Client: The target is PTS fructose transporter subunit IIA from Enterobacterales.

Target sequence: MTSILLISHEGYASGTKKAVELILGEQDNVDYHELTGEKGIEIFKDELNIKINQLIKDKNNLIIVSDLKNGTPYNCALSIIASNDLWDYTHLFTGMNLNLILEIIMADEEVLKEESQKQILLTAKEGLFQMNKKTWDKQCSEQEE

Starting binder sequence: SNRKLDRAEFSTRLYMEKRAFRQKIKALKPEHHKEVHRRGMALLKFYAKIAGDRVLGVERFREELNAILREYQ

Co-folded model of the target and the binder:
Amino acid sequence: MTSILLISHEGYASGTKKAVELILGEQDNVDYHELTGEKGIEIFKDELNIKINQLIKDKNNLIIVSDLKNGTPYNCALSIIASNDLWDYTHLFTGMNLNLILEIIMADEEVLKEESQKQILLTAKEGLFQMNKKTWDKQCSEQEE
Amino acid sequence: SNRKLDRAEFSTRLYMEKRAFRQKIKALKPEHHKEVHRRGMALLKFYAKIAGDRVLGVERFREELNAILREYQ
């Protein structure tokens, strides 16, 4: 079974899991690990290393999703993966939002395929949208046909 | 409207049906909740991958979710 680990600055990964579970119900394979003000970067990284190794135990695959590209959670995960050569068991995403996590979950076992990972990212990006009067007026005009 | 749905809109409509289904599970006996949630998740994953008419896909998904609820009422 593929595990999903959400990593972030304090509040974001846990809040994202809560939002996912509001929609889908409990997701026992989704966990989180957060950088907090009380635990410096060193403690965060040590705990993350332990959690990653626990989640890949018995050759399980792990999806890791961080909040910010090149942020501290992302760089810690990348360092752990690279230093311990965990590339075969870990798949690191960044740019966490609700759309991305939902698409990852819905992909199920397909999430491990490179082609599926590219499509997941494209779909998650499609969920970013800005509505304005110009766009609204155009849509209303087309609906009057 | 029966216009074609892009992937993100399709996904959102499936999520909304799943969320509504989850709320209806609360009216069932507690011993059934885990299995009904499991079946609902399996259906969601199936319909998320279906090719063809996405509007019809959402409608069929909703219909099958309601059928599950009726089995346990």

All structures and binding effects here are computed, and none has been tested experimentally.

The binder's Tyr15 rests against target Leu102 and Met106 and hydrogen-bonds to Glu103. What does Tyr15Ala do?

Consultant: Predicted binding is much weaker, and no reliable bound arrangement emerges. In this background, the interface seems to depend on the large ring.

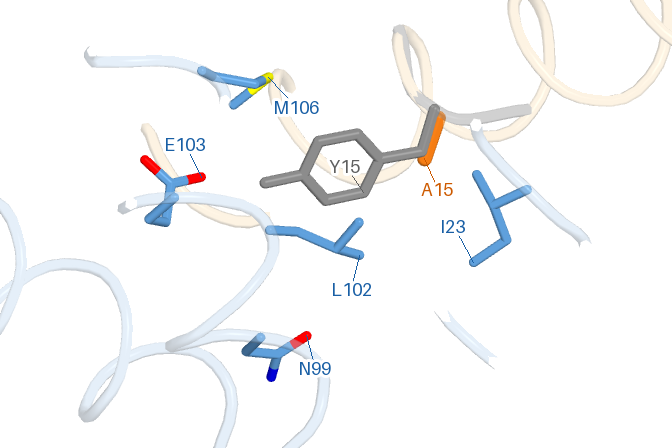
Tyr15Ala overlaid on the earlier pose, with the old side chain gray, the new one orange and target residues, including Leu102, Glu103 and Met106, blue. The close-ups each come from a single predicted structure, whose polar contacts are dashed; the discussion ignores those that don't recur across predictions.

Client: Leu44, in the binder's second helix, also touches target Met106. How about Leu44Arg?

Consultant: Computed binding goes down, and the binder's placement becomes uncertain. A long, charged side chain probably suits this nonpolar contact poorly.

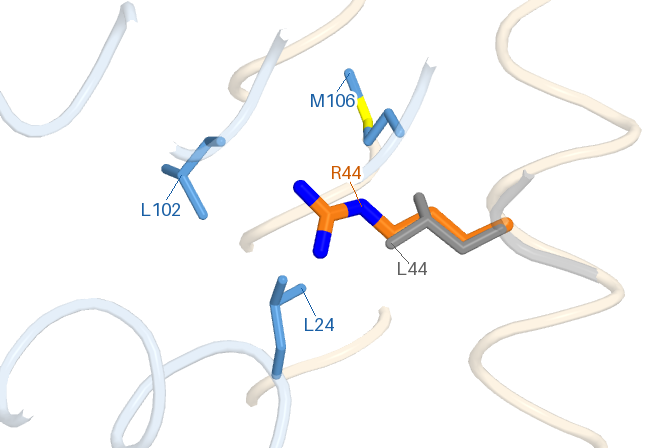
Leu44Arg overlaid on the earlier pose, near target Leu24, Leu102 and Met106.

Client: A turn along, Ala48 meets the same target methionine. What happens with Ala48Tyr?

Consultant: Predicted affinity increases, making this mutant the incumbent. Tyr48 keeps the Met106 contact and hydrogen-bonds to target Glu103, while binder Tyr15 and Met41 gain packing against target Ile23 and Met106, respectively. These gains apparently outweigh the bonds that binder Arg7 and Ser11 lose with Glu103.

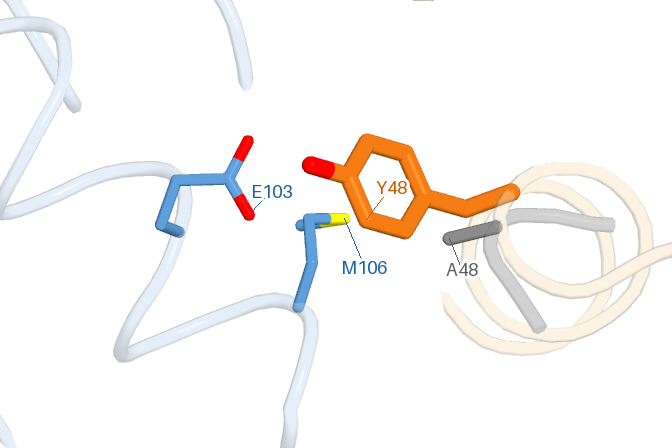
Ala48Tyr with target Glu103 and Met106.

Client: With Tyr48 in place, what if Leu44Trp replaces the leucine beside target Met106?

Consultant: The mutant is predicted to bind far more weakly and has no dependable pose. Tryptophan is hydrophobic but may be too bulky here.

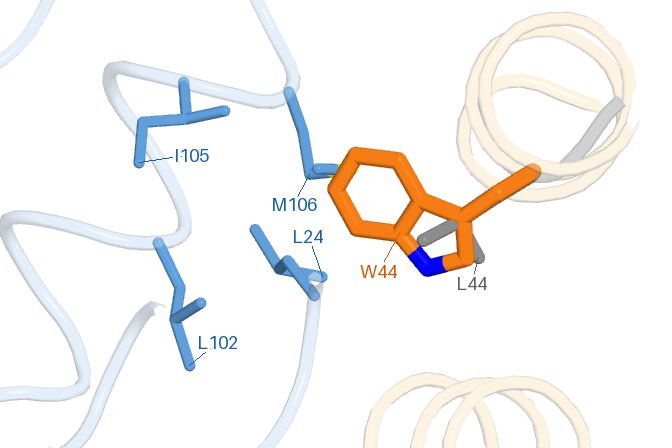
Leu44Trp superimposed on the earlier pose, with target Leu24, Leu102, Ile105 and Met106.

Client: Binder Lys45 forms a salt bridge with target Asp108, and Tyr48 engages target Glu103 and Met106. What about Lys45Tyr + Tyr48Leu?

Consultant: Computed binding drops sharply, leaving no trustworthy contacts to inspect. The pair removes both a positive charge and the hydroxyl at 48, so either mutation could be responsible.

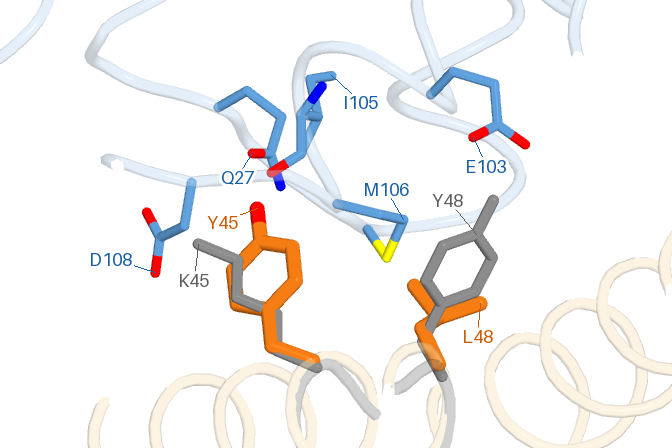
Lys45Tyr + Tyr48Leu on the earlier pose, near target Glu103, Met106 and Asp108.

Client: And Lys45His + Tyr48Ile, replacing those same partners of target Asp108, Glu103 and Met106?

Consultant: Predicted binding is again much weaker, with the placement unresolved. Histidine is shorter than lysine and mostly neutral, and isoleucine's side chain cannot hydrogen-bond. Both losses may matter.

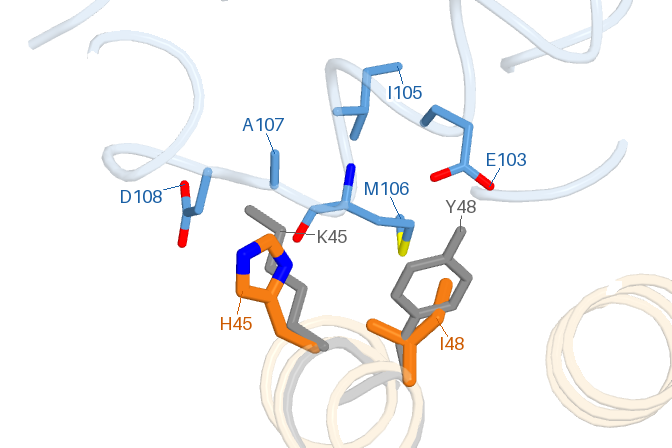
Lys45His + Tyr48Ile on the earlier pose, near target Glu103, Met106 and Asp108.

Client: Met41, in the binder's second helix, lies against target Leu24 and Met106. How does Met41Thr fare?

Consultant: Predicted affinity decreases. Threonine only grazes Leu24 and is probably too short and polar to span the patch. New contacts from binder Ala8 to target Glu126 and binder Lys45 to target Met106 do not appear to compensate.

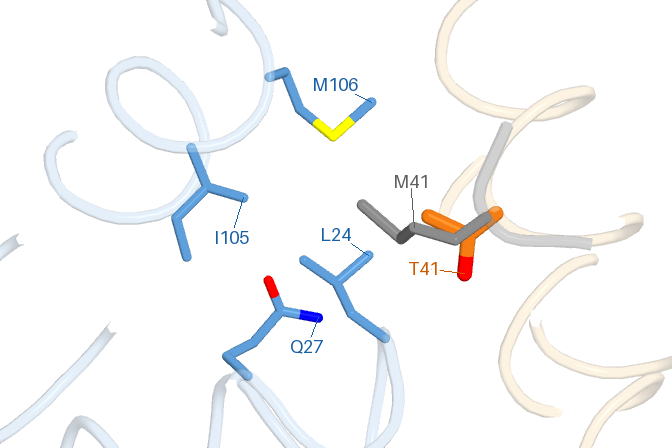
Met41Thr with target Leu24, Gln27, Ile105 and Met106.

Client: Back at the leucine touching target Met106, what does Leu44Phe give?

Consultant: Weaker predicted binding, without a well-defined complex. Since arginine, tryptophan and phenylalanine all lose ground, leucine's size and shape likely matter beyond its hydrophobicity.

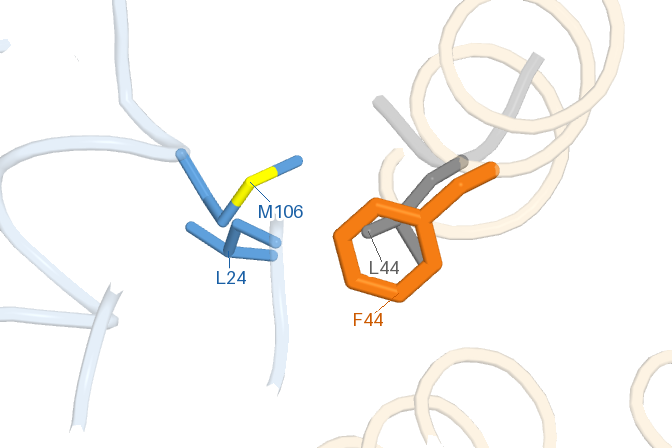
Leu44Phe with target Leu24 and Met106.

Client: Lys4, in the binder's opening loop, has no consistent target contact. What about Lys4Ile?

Consultant: Computed binding is essentially unchanged. Isoleucine finds no lasting partner either, and the incumbent stays.

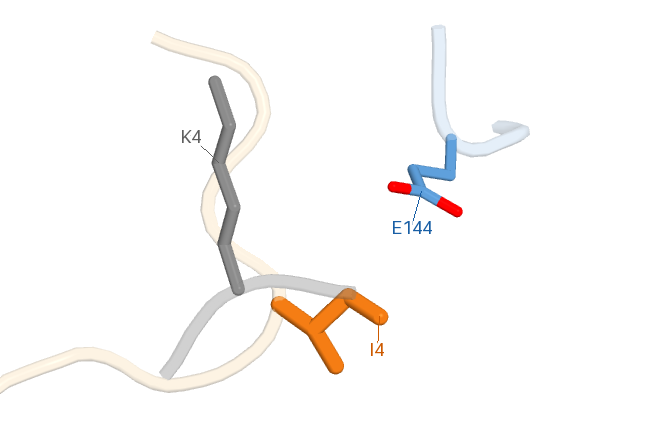
Lys4Ile with target Glu144.

Client: In the incumbent, Tyr15 sits against target Ile23, Leu24, Leu102 and Met106. What follows from Tyr15Arg?

Consultant: Predicted affinity decreases greatly, and the binder has no clear placement. Putting a charge among those nonpolar side chains is probably costly.

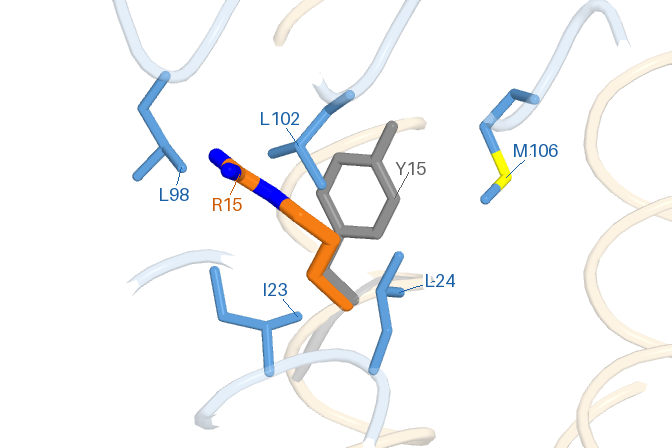
Tyr15Arg overlaid on the earlier pose, among target Ile23, Leu24, Leu102 and Met106.

Client: Leu56, in the binder's third helix, makes no regular contact with the target. Does Leu56Arg matter?

Consultant: Predicted binding stays about level, so Leu56 remains. Arginine also has no steady partner, as expected away from the interface.

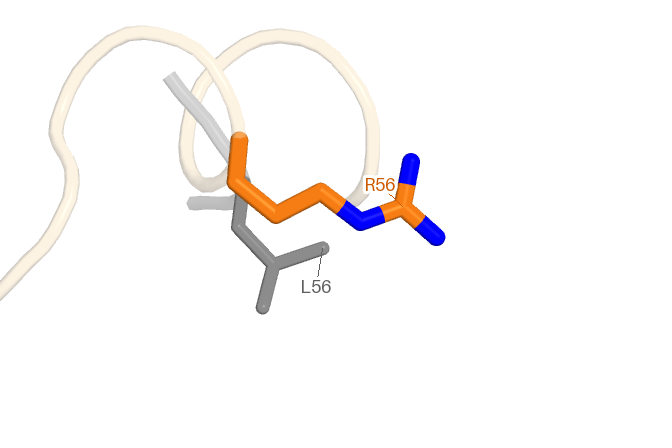
Leu56Arg, with no target residue near enough to draw.

Client: Arg19, in the binder's first helix, leans on target Leu22. What does Arg19Phe do?

Consultant: This mutant is predicted to bind more tightly and becomes the incumbent. Phe19 covers target Leu22 and Ile23, which plausibly prefer a nonpolar ring to a charge. Elsewhere, binder Ala8 gains packing and a backbone hydrogen bond with target Glu126, although binder Asp6 now sits near that like charge. Binder Met41 and Lys45 lose packing with target Leu24 and Asp108, respectively.

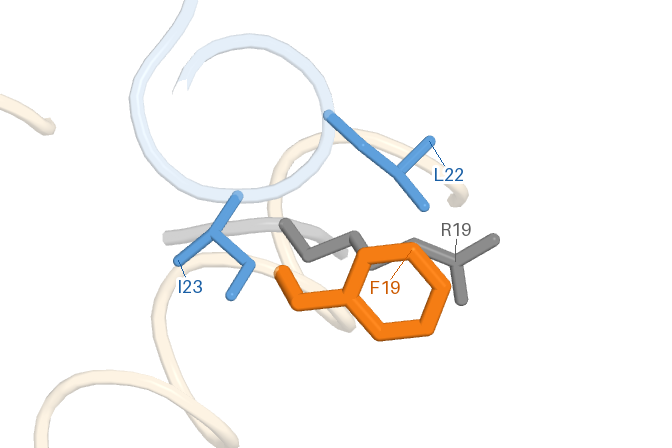
Arg19Phe with target Leu22 and Ile23.

Client: Next door, binder Lys18 hydrogen-bonds to the backbone of target Leu24. How about Lys18Thr?

Consultant: Predicted affinity hardly moves, and the mutation is not kept. Threonine just brushes target Ile23 and Leu24, but binder His37 picks up a hydrogen bond to the Leu24 backbone, perhaps offsetting the loss.

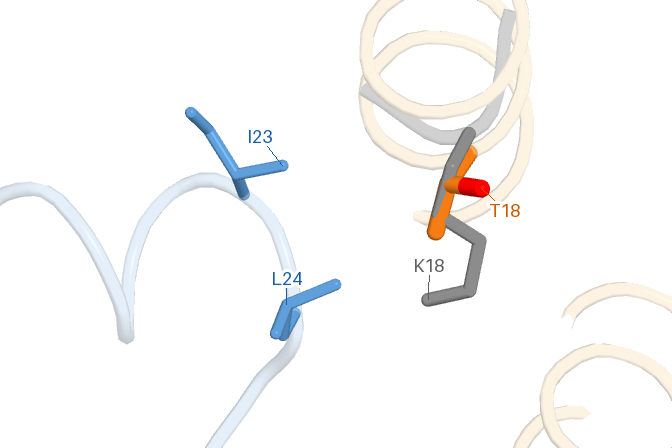
Lys18Thr with target Ile23 and Leu24.

Client: Binder Ala8 contacts target Glu126, while Tyr15 touches target Ile23, Leu102 and Met106 and hydrogen-bonds to Glu103. What comes of Ala8Asn + Tyr15Ala?

Consultant: Computed binding goes up, and both mutations enter the incumbent. Asn8 retains the Glu126 contacts and adds a hydrogen bond to the backbone of target Thr123. Ala15 scarcely reaches target Ile23 and Leu102, yet binder Met16, Lys18 and Lys45 gain packing against target Ile23, Leu24 and Asp108, respectively.

Tyr15Ala alone is very damaging in the starting design, so context matters. Asn8, Phe19 and Tyr48 may provide enough anchoring to make the ring dispensable, but neither new mutation can be credited separately.

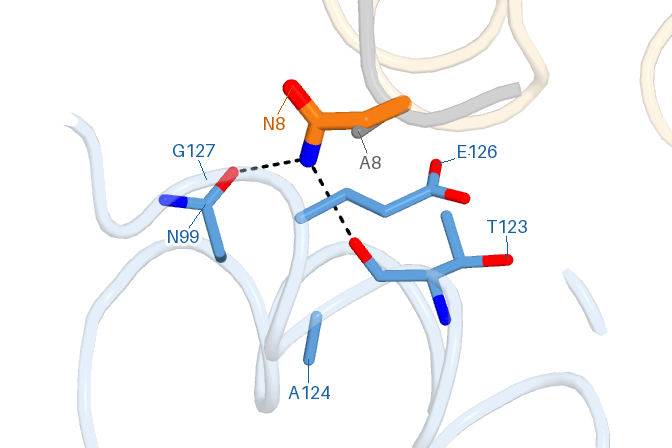
Ala8Asn with target Thr123, Ala124, Glu126 and Gly127.

Client: Asn8Lys + Lys45Tyr changes the asparagine holding target Thr123 and Glu126 and the lysine paired with target Asp108. What is the result?

Consultant: Predicted binding is far weaker, and no convincing complex forms. Lysine may not reproduce asparagine's hydrogen bond, and tyrosine cannot form the salt bridge. Their separate costs are unknown.

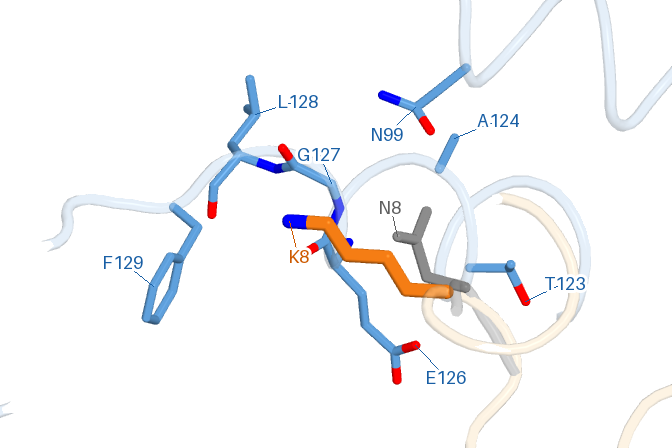
Asn8Lys superimposed on the earlier pose, near target Thr123, Glu126 and Gly127.

Client: Lys49, in the binder's second helix, touches target Glu110. What about Lys49Arg?

Consultant: Computed binding is about the same, so Lys49 stays. Arginine keeps the contact and adds a salt bridge to Glu110; the contacts do not explain why that brings no benefit.

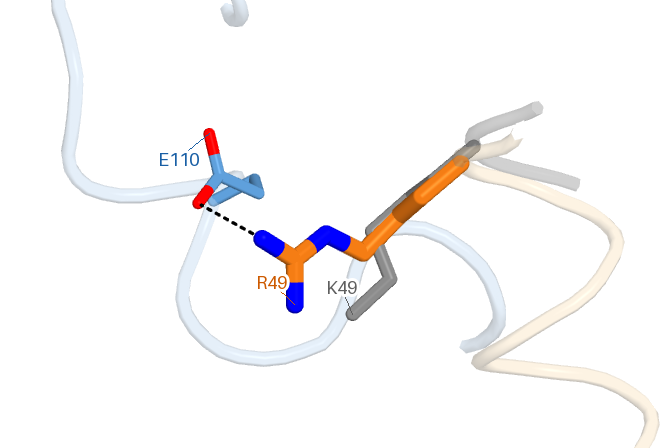
Lys49Arg with target Glu110.

Client: Arg3Glu reverses a charge in the binder's opening loop, where Arg3 has no stable target partner. Any effect?

Consultant: Predicted affinity holds roughly steady. Glutamate is similarly unengaged and is not carried forward.

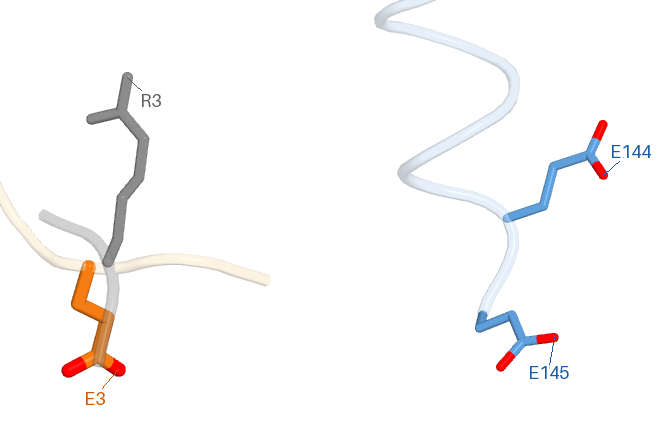
Arg3Glu with target Glu144 and Glu145.

Client: And Lys4Arg, at the neighboring binder position that also lacks a regular contact?

Consultant: There is no appreciable change in predicted binding, and Lys4 stays. Like isoleucine, arginine makes no persistent contact, suggesting this position contributes little.

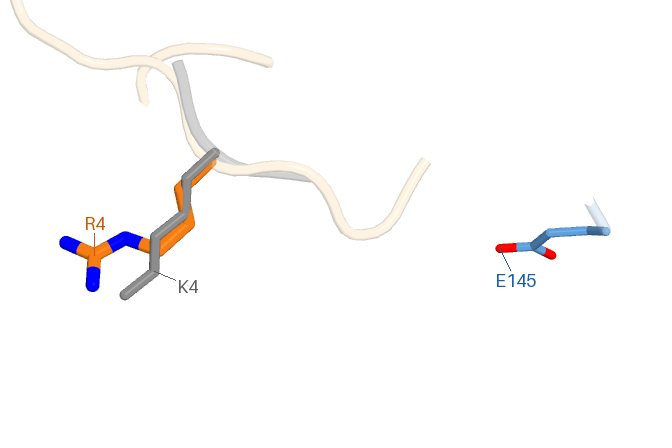
Lys4Arg with target Glu145.

Client: Binder Lys18 now both rests on target Leu24 and hydrogen-bonds to its backbone. What does Lys18Met do?

Consultant: Predicted binding is stronger, and this mutant becomes the incumbent. Met18 keeps the packing and gives up the hydrogen bond, while binder His37 bonds to that backbone and contacts target Gly25. The His37 bond also appears with threonine, without a gain, so methionine's longer nonpolar reach may be the difference, though the backgrounds differ.

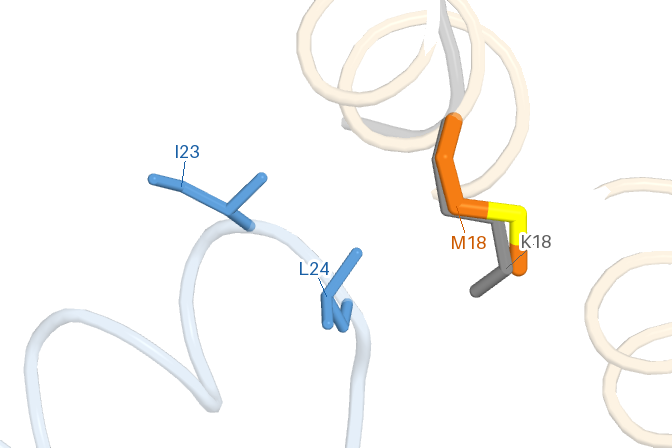
Lys18Met with target Ile23 and Leu24.

Client: Which design is best overall?

Consultant: The one carrying Ala8Asn + Tyr15Ala + Lys18Met + Arg19Phe + Ala48Tyr. It is predicted to bind far more tightly than the start, and its interface is modeled with confidence.

Final binder sequence: SNRKLDRNEFSTRLAMEMFAFRQKIKALKPEHHKEVHRRGMALLKFYYKIAGDRVLGVERFREELNAILREYQ

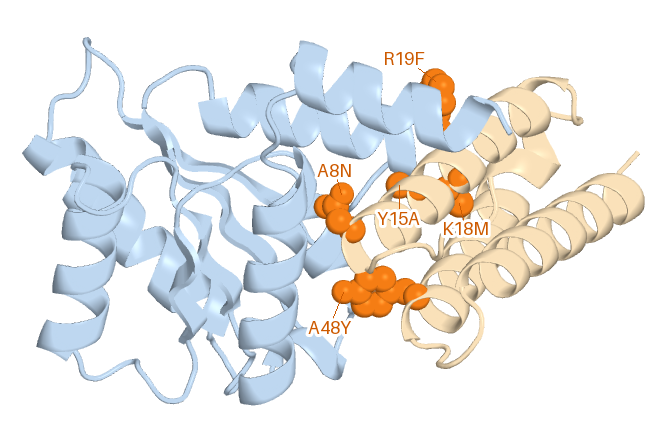
The final complex, with the target pale blue, the binder pale orange and side chains that differ from the start as orange spheres.

Client: What does this target want from a binder?

Consultant: The predictions favor nonpolar cover for target Leu22, Ile23 and Leu24, supplied by binder Met16, Met18 and Phe19, with binder Arg22 and His37 hydrogen-bonding to that stretch's backbone. On the binder's second helix, they favor leucine at 44 against target Met106, and tyrosine at 48, which both packs there and bonds to target Glu103. Methionine is preferred over threonine at 41.

Binder Asn8 bonds to the backbone of target Thr123, and binder Lys45 pairs with target Asp108. Both look worth keeping, although the evidence comes only from double mutants.

The predictions argue against arginine at binder positions 15 and 44, aromatic bulk at 44, and replacing Lys45 and Tyr48 together. Alanine at 15 is tolerated only alongside other mutations, while the substitutions at 3, 4, 49 and 56 make little difference.